# Mutating a minibinder against a Patescibacteria nucleotidyltransferase

Our target was a nucleotidyltransferase from the Patescibacteria group.

Target sequence: MGMKPDELKKYKAKIKPIAKRMGVKYLAVFGSFARGEAKKKSDVDILVDFEKQVTFDGYFDLEFALEDVFERKVDLITREGLSKYVKPLIQKDLRVMYGVSR

Starting minibinder: MSRIERIIEELAEAVAEVSEEGDDRKAKRVGRSFRKRLVEEKGDVELVDEAMLEAFKNYFRNGRNIEEFKRLLEERLLR

The predicted pose of the binder on its target:
Amino acid sequence: MGMKPDELKKYKAKIKPIAKRMGVKYLAVFGSFARGEAKKKSDVDILVDFEKQVTFDGYFDLEFALEDVFERKVDLITREGLSKYVKPLIQKDLRVMYGVSR
Amino acid sequence: MSRIERIIEELAEAVAEVSEEGDDRKAKRVGRSFRKRLVEEKGDVELVDEAMLEAFKNYFRNGRNIEEFKRLLEERLLR
């Protein structure tokens, strides 16, 4: 059970211009929010790949913009920032919001 | 104490103080001003960005341990 199709479409539409502007190659939601199990206070877990090495400012500018889209805290993490043990655990939860992975 | 060590200490103090207020967004903005100083002193933008991202992400994900935050920055920037 995941996000409803209308919610997914709405988020994708808001994220697209942000992702293009900020050099995002791939962006997906995972964790409880992606599974439709998020509580009111739950952070949104987001996996991101950038087209080029991101600056400190660029990383957090994206995180802030996504917080505005989701209206809650966002935990933004790069693929390189995931441990090899965590990567397979989140794979089934991924809900792609922008771009193509793999 | 080197100039980089002093900047790292000041950054850590500012991040810890703001984090006690519960405002992670403000702590990340503090990092932006100190990034400029670290880049000026170190001269390697990519190294500074990598070091700061690693330290900040670790800080917020692993219990806001300010000593570990300082250690990660020192490990990358005092070479």

Every structure and outcome here came from computational prediction of the binding interface, and none was measured.

## R29H/D49E

We began with R29H/D49E, and the predicted consequence for complex formation was a loss. In the binder's second helix, R29 had rested against target F64, whereas histidine found no lasting partner. In the third helix, E49 kept aspartate's hydrogen bond to the backbone of target F56 and its contact with target T55, but no longer nestled against F56. Either change could have been responsible, and the starting design remained the parent.

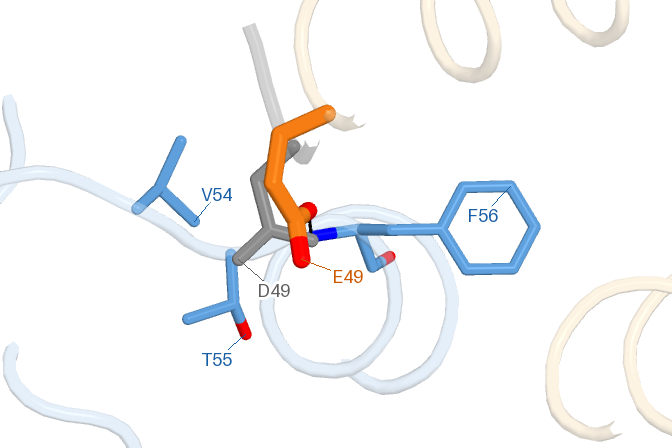
D49E beside target V54, T55 and F56, with the old side chain gray, the new one orange and target residues blue. Dashes in these pictures mark polar contacts in a single prediction; the text goes by what most predictions agree on, which may be fewer bonds.

## M52I/R61H

For the M52I/R61H variant, the interface was predicted to bind far worse. In the parent's third helix, M52 touched target F56 and R61 formed a salt bridge with target D75. Histidine is shorter than arginine and mostly neutral, so it may have been unable to replace that bridge. The variant could not be placed reliably on the target, however, so its contacts were unknown.

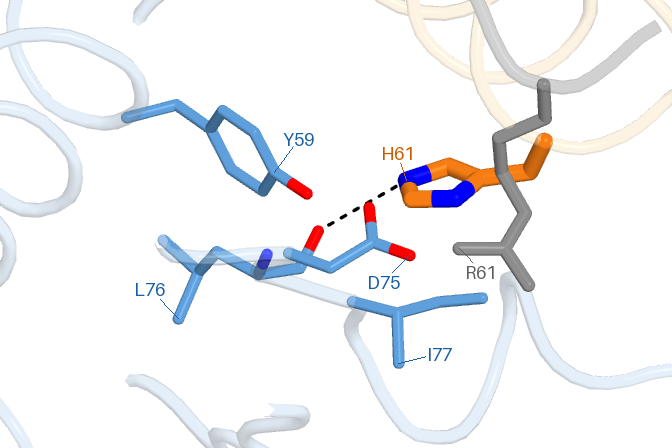
R61H with target Y59, D75, L76 and I77.

## R32I/D49E

R32I/D49E seemed to hurt predicted binding badly. From the second helix, binder R32 had formed salt bridges with target D57 and D61. Isoleucine, with no charge to offer these acids, touched target F56 instead. Binder E49 retained only its hydrogen bond to the target F56 backbone. The lost bridges were a plausible cost, though both positions had given something up.

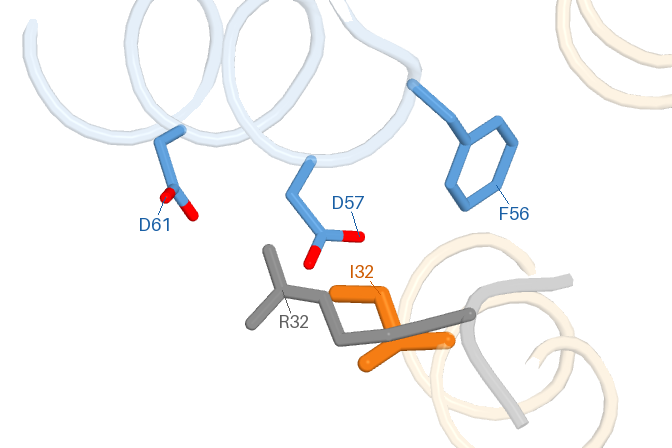
R32I with target F56, D57 and D61.

## R29E/D49H

The computed affinity of R29E/D49H came out far behind the parent's, and no trustworthy complex emerged. The parent had used R29 against target F64, and D49 against target T55 and F56. We might suspect that glutamate was unwelcome on an acidic target helix, or that histidine could not accept the backbone hydrogen bond as aspartate had, but neither idea could be checked.

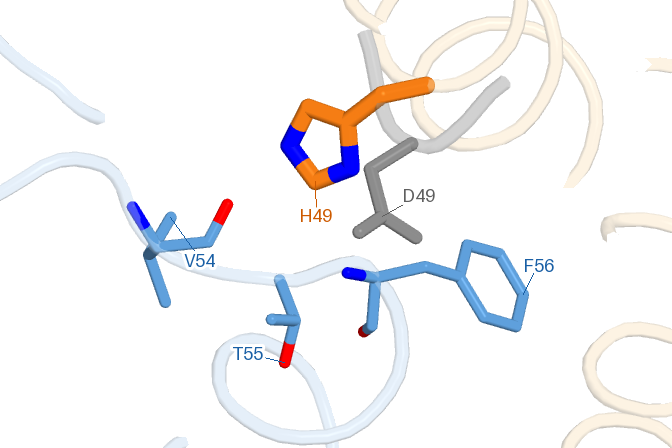
D49H with target V54, T55 and F56.

## K28E/D49Q

Grafting K28E/D49Q onto the parent loosened its predicted grip. Binder K28, in the second helix, had lain across target F60 and F64 and formed a salt bridge with target E63. Glutamate kept the aromatic contacts and added target F56, but lost the bridge and sat near target D57, probably causing repulsion.

Binder Q49 kept the backbone hydrogen bond while losing its close fit against target F56. Elsewhere, binder R35 traded target F56 for a salt bridge with D57, and binder F60 met target F60.

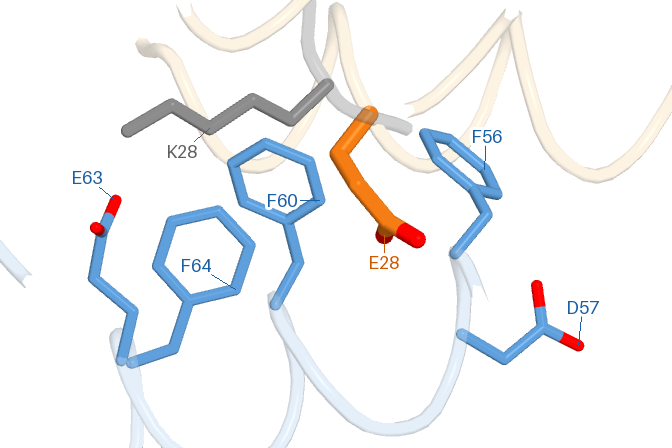
K28E with target F56, D57, F60, E63 and F64.

## R25E/D49Y

When we introduced R25E/D49Y, we saw much looser predicted binding, with no dependable placement on the target. In the parent's second helix, R25 leaned on target F64, hydrogen-bonded to its backbone and formed salt bridges with target E67 and D68. Reversing that charge would be expected to turn attraction into repulsion. The bulky tyrosine at binder position 49 may also have contributed.

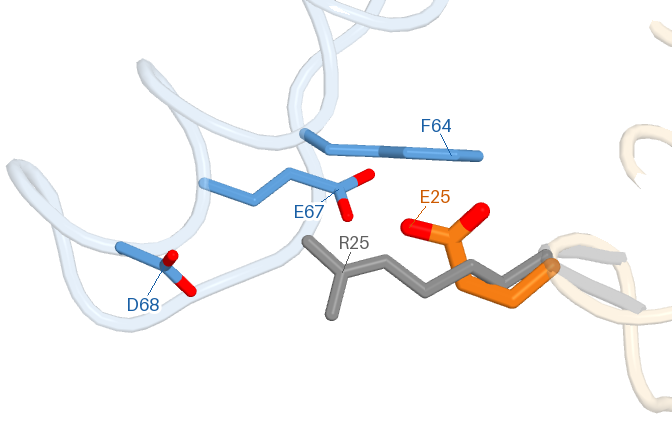
R25E with target F64, E67 and D68, shown with the variant laid onto the parent's pose.

## L53I/K57R

L53I/K57R, both in the third helix, brought a predicted gain in complex formation. Binder K57 had simply rested on target Y59. Arginine reached a target strand, forming a salt bridge with D75, hydrogen-bonding to the L76 backbone and lying against I77. Its broad guanidinium group probably suited this mix of acid and exposed backbone. Binder I53 kept leucine's contacts with target F56 and Y59 but let go of F60.

The second helix adjusted too: binder D24 met target F64, K28 touched target F56 and switched its bridge from E63 to D61, R25 lost target E67, and R35 left target F56. Both mutations were carried forward into the new parent.

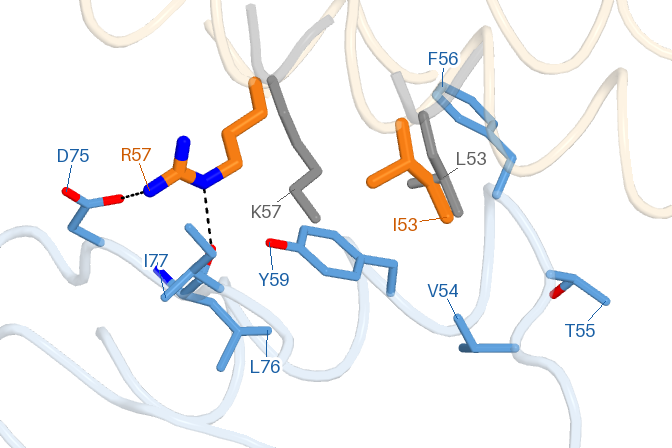
L53I/K57R with target F56, Y59, D75, L76 and I77.

## K28A/E46R

For the K28A/E46R variant, the interface was predicted to bind better. At binder position 28, alanine gave up lysine's bridge to target D61 and its contacts with target F56 and F60, keeping only F64. In the third helix, R46 preserved glutamate's contact with target Q53 and added a hydrogen bond to it.

That bond may have helped, or removing lysine may have spared a charge from lying among aromatic rings. We could not divide the credit, and both mutations joined the parent.

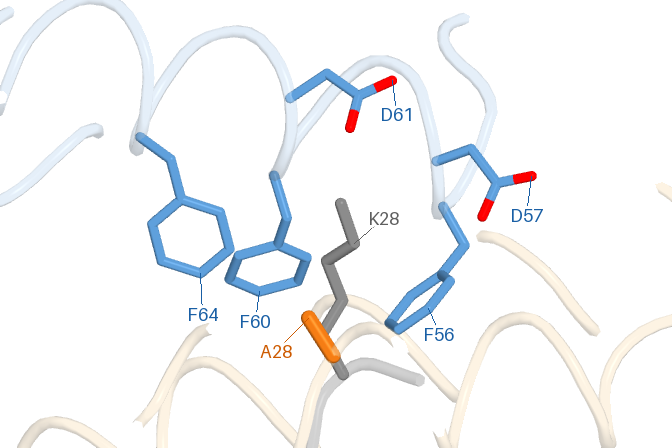
K28A with target F56, D57, F60, D61 and F64.

## I53L/R57K

I53L/R57K, which restored the starting residues at both positions, seemed to hurt predicted binding. Binder L53 regained target F60, while K57 left the strand residues D75, L76 and I77 for target Y59 and F60. Binder R61 took over the hydrogen bond to the L76 backbone, apparently without making up the difference. This supported I53 and R57 as a pair, and we kept them.

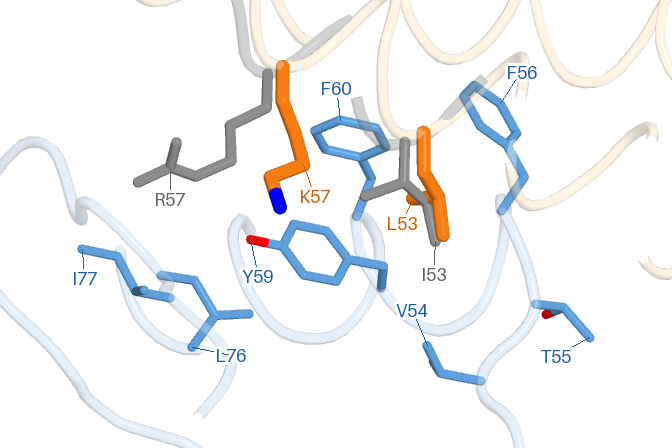
I53L/R57K with target F56, Y59, F60, L76 and I77.

## D49E/I53R

The predicted affinity of D49E/I53R fell far behind the parent's. Binder E49 held on to target F56 and its backbone but lost T55. Binder R53 touched only target Y59, abandoning isoleucine's contact with F56, and binder R57 lost its hydrogen bond to target L76. A long, charged side chain probably fitted poorly in this aromatic patch, although D49E could have shared the blame.

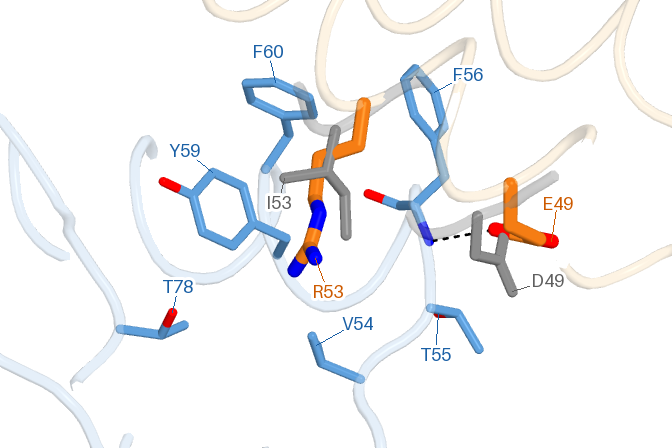
I53R/D49E with target V54, T55, F56, Y59 and F60.

## R32N/F56L

Putting R32N/F56L into the parent weakened its modelled hold on the target. Short, neutral N32 lost the salt bridges to target D57 and D61 and touched target F56 instead. In the third helix, binder L56 met target F56 and F60 just as phenylalanine had, and binder A28 picked up target F60. The missing bridges were the more visible explanation, but leucine's smaller surface might also have mattered.

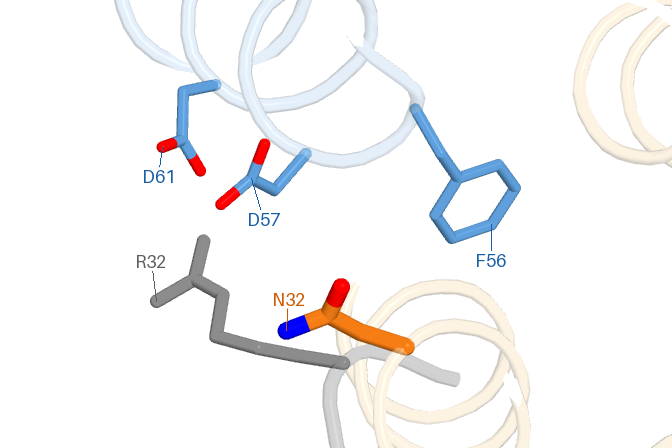
R32N with target F56, D57 and D61.

## A28T/G31F

With A28T/G31F, we saw looser predicted binding. Binder T28 reached target F56 and F60 as well as F64, and F31 settled against target F56, which glycine had only grazed. Binder R57 also gained target Y59.

However, binder D24 lost its bridge to target K73, R25 its hydrogen bond to the target F64 backbone, and R32 its bridge to target D61. The added bulk may have nudged the second helix away from its polar partners.

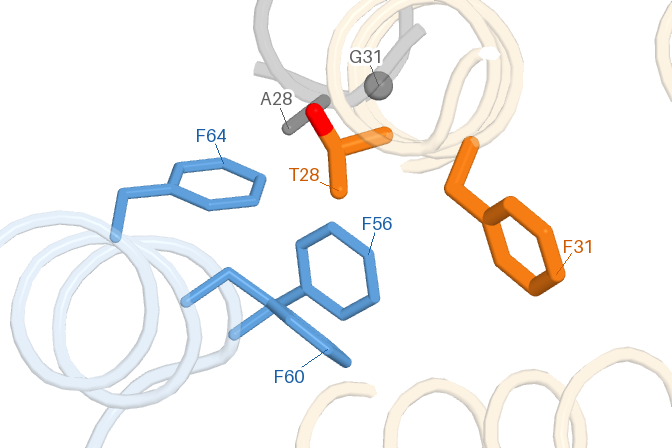
A28T/G31F with target F56, F60 and F64.

## R32K/I53Y

For complex formation, R32K/I53Y meant a large predicted loss. Binder K32 stayed against target D57 but bridged neither D57 nor D61, so positive charge alone did not reproduce arginine's interactions. Binder Y53 kept target Y59 and lost F56, while binder R57 lost target L76 and I77. As with arginine at position 53, a larger side chain seemed to disturb the nearby hold on the strand.

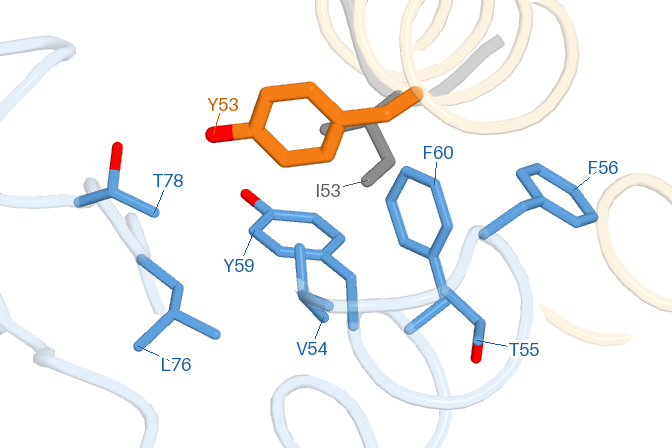
I53Y with target F56, Y59, F60 and L76.

## R32Y/M52I

The R32Y/M52I interface was predicted to bind worse. Binder Y32 lay against target F56 and D57 and hydrogen-bonded to D61, but this neutral arrangement was probably a poor substitute for arginine's salt bridges. Binder I52 still touched target F56, as methionine had, so the contacts revealed little about its share of the loss.

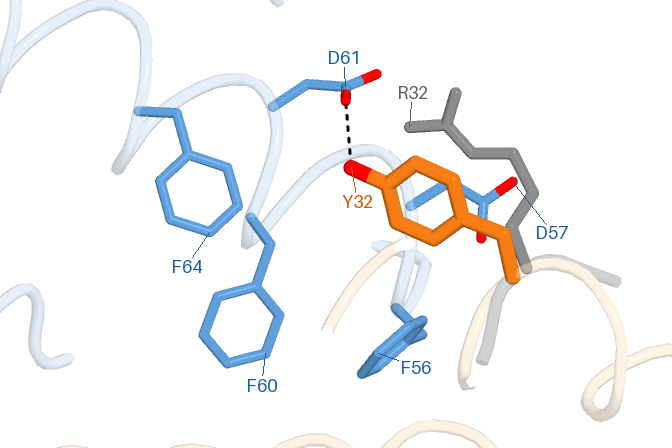
R32Y with target F56, D57, F60, D61 and F64.

## D49L/R61F

D49L/R61F appeared very damaging to predicted binding, and the model found no convincing complex. In the parent, D49 hydrogen-bonded to the target F56 backbone, and R61 lay against target D75 in a salt bridge. Neither hydrophobic replacement could supply those polar interactions, which offered a likely explanation without telling us which mattered more.

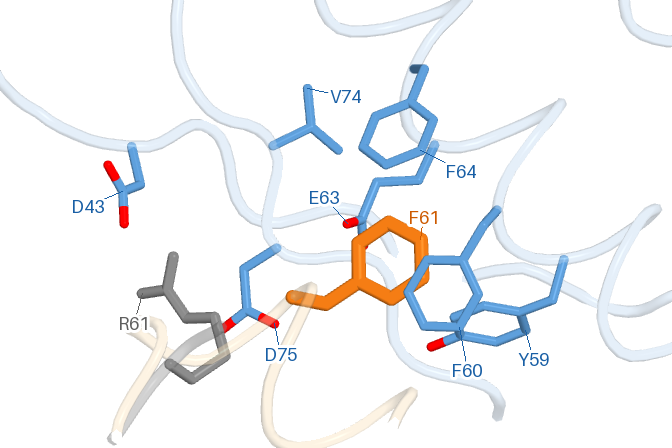
R61F with target Y59, F60, E63 and D75, shown with the variant laid onto the parent's pose.

## F56W/R57H

Set against the parent, F56W/R57H came out behind in computed affinity. Binder W56 touched the same target residues as phenylalanine, F56 and F60. Binder H57 kept the hydrogen bond to the target L76 backbone, but lost I77 and exchanged the D75 salt bridge for a hydrogen bond. Histidine seemed only a partial stand-in for arginine, though tryptophan's bulk could also have been costly.

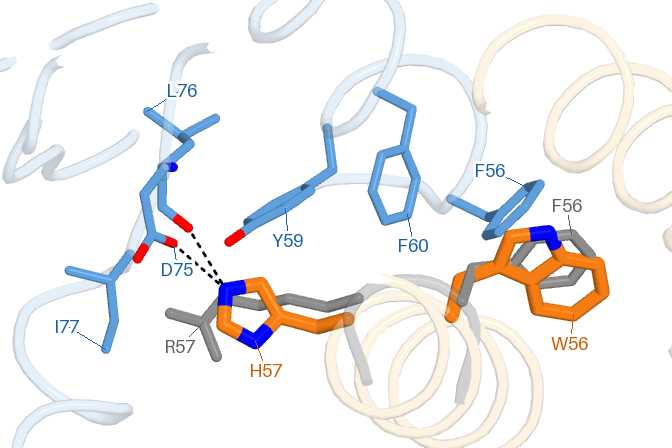
R57H/F56W with target F56, F60, D75, L76 and I77.

## What the predictions favored

The best design carried K28A/E46R/L53I/K57R. Its interface was modelled with confidence, and it was predicted to bind far better than the starting minibinder.

Final sequence: MSRIERIIEELAEAVAEVSEEGDDRKAARVGRSFRKRLVEEKGDVRLVDEAMIEAFRNYFRNGRNIEEFKRLLEERLLR

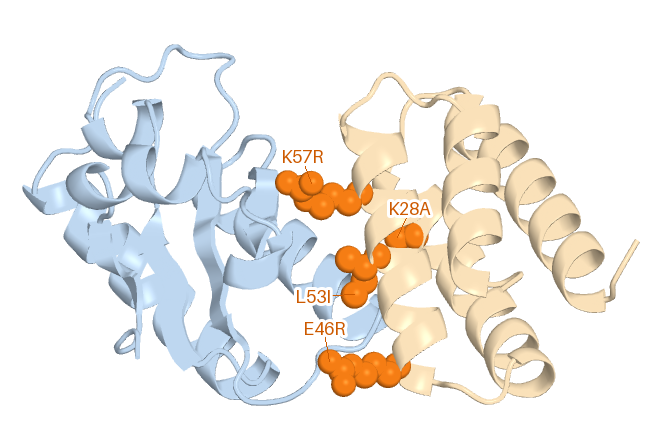
The whole final complex, with the target pale blue, the binder pale orange and side chains that differ from the start as orange spheres.

Because mutations always came in pairs, the preferences at single positions remained inferences. Against the target's aromatic patch of F56, Y59 and F60, the predictions favored hydrophobic binder residues: M52, a compact I53, F56 and F60. Small A28 sufficed beside target F64.

Around that patch, they favored arginines on the binder: R25 for target E67 and D68, R32 for D57 and D61, R57 and R61 for D75 and its strand, and R46 for Q53. Acids had a place too, with binder D24 bridging target K73 and D49 meeting the target F56 backbone. Every design that replaced D49 or R32 fared worse, even with glutamate or lysine.

The predictions argued against acids at binder positions 25, 28 and 29, large side chains at 53, losing the charge at 57 or 61, and extra bulk at 28 and 31 that gained hydrophobic contact at the expense of the surrounding salt bridges.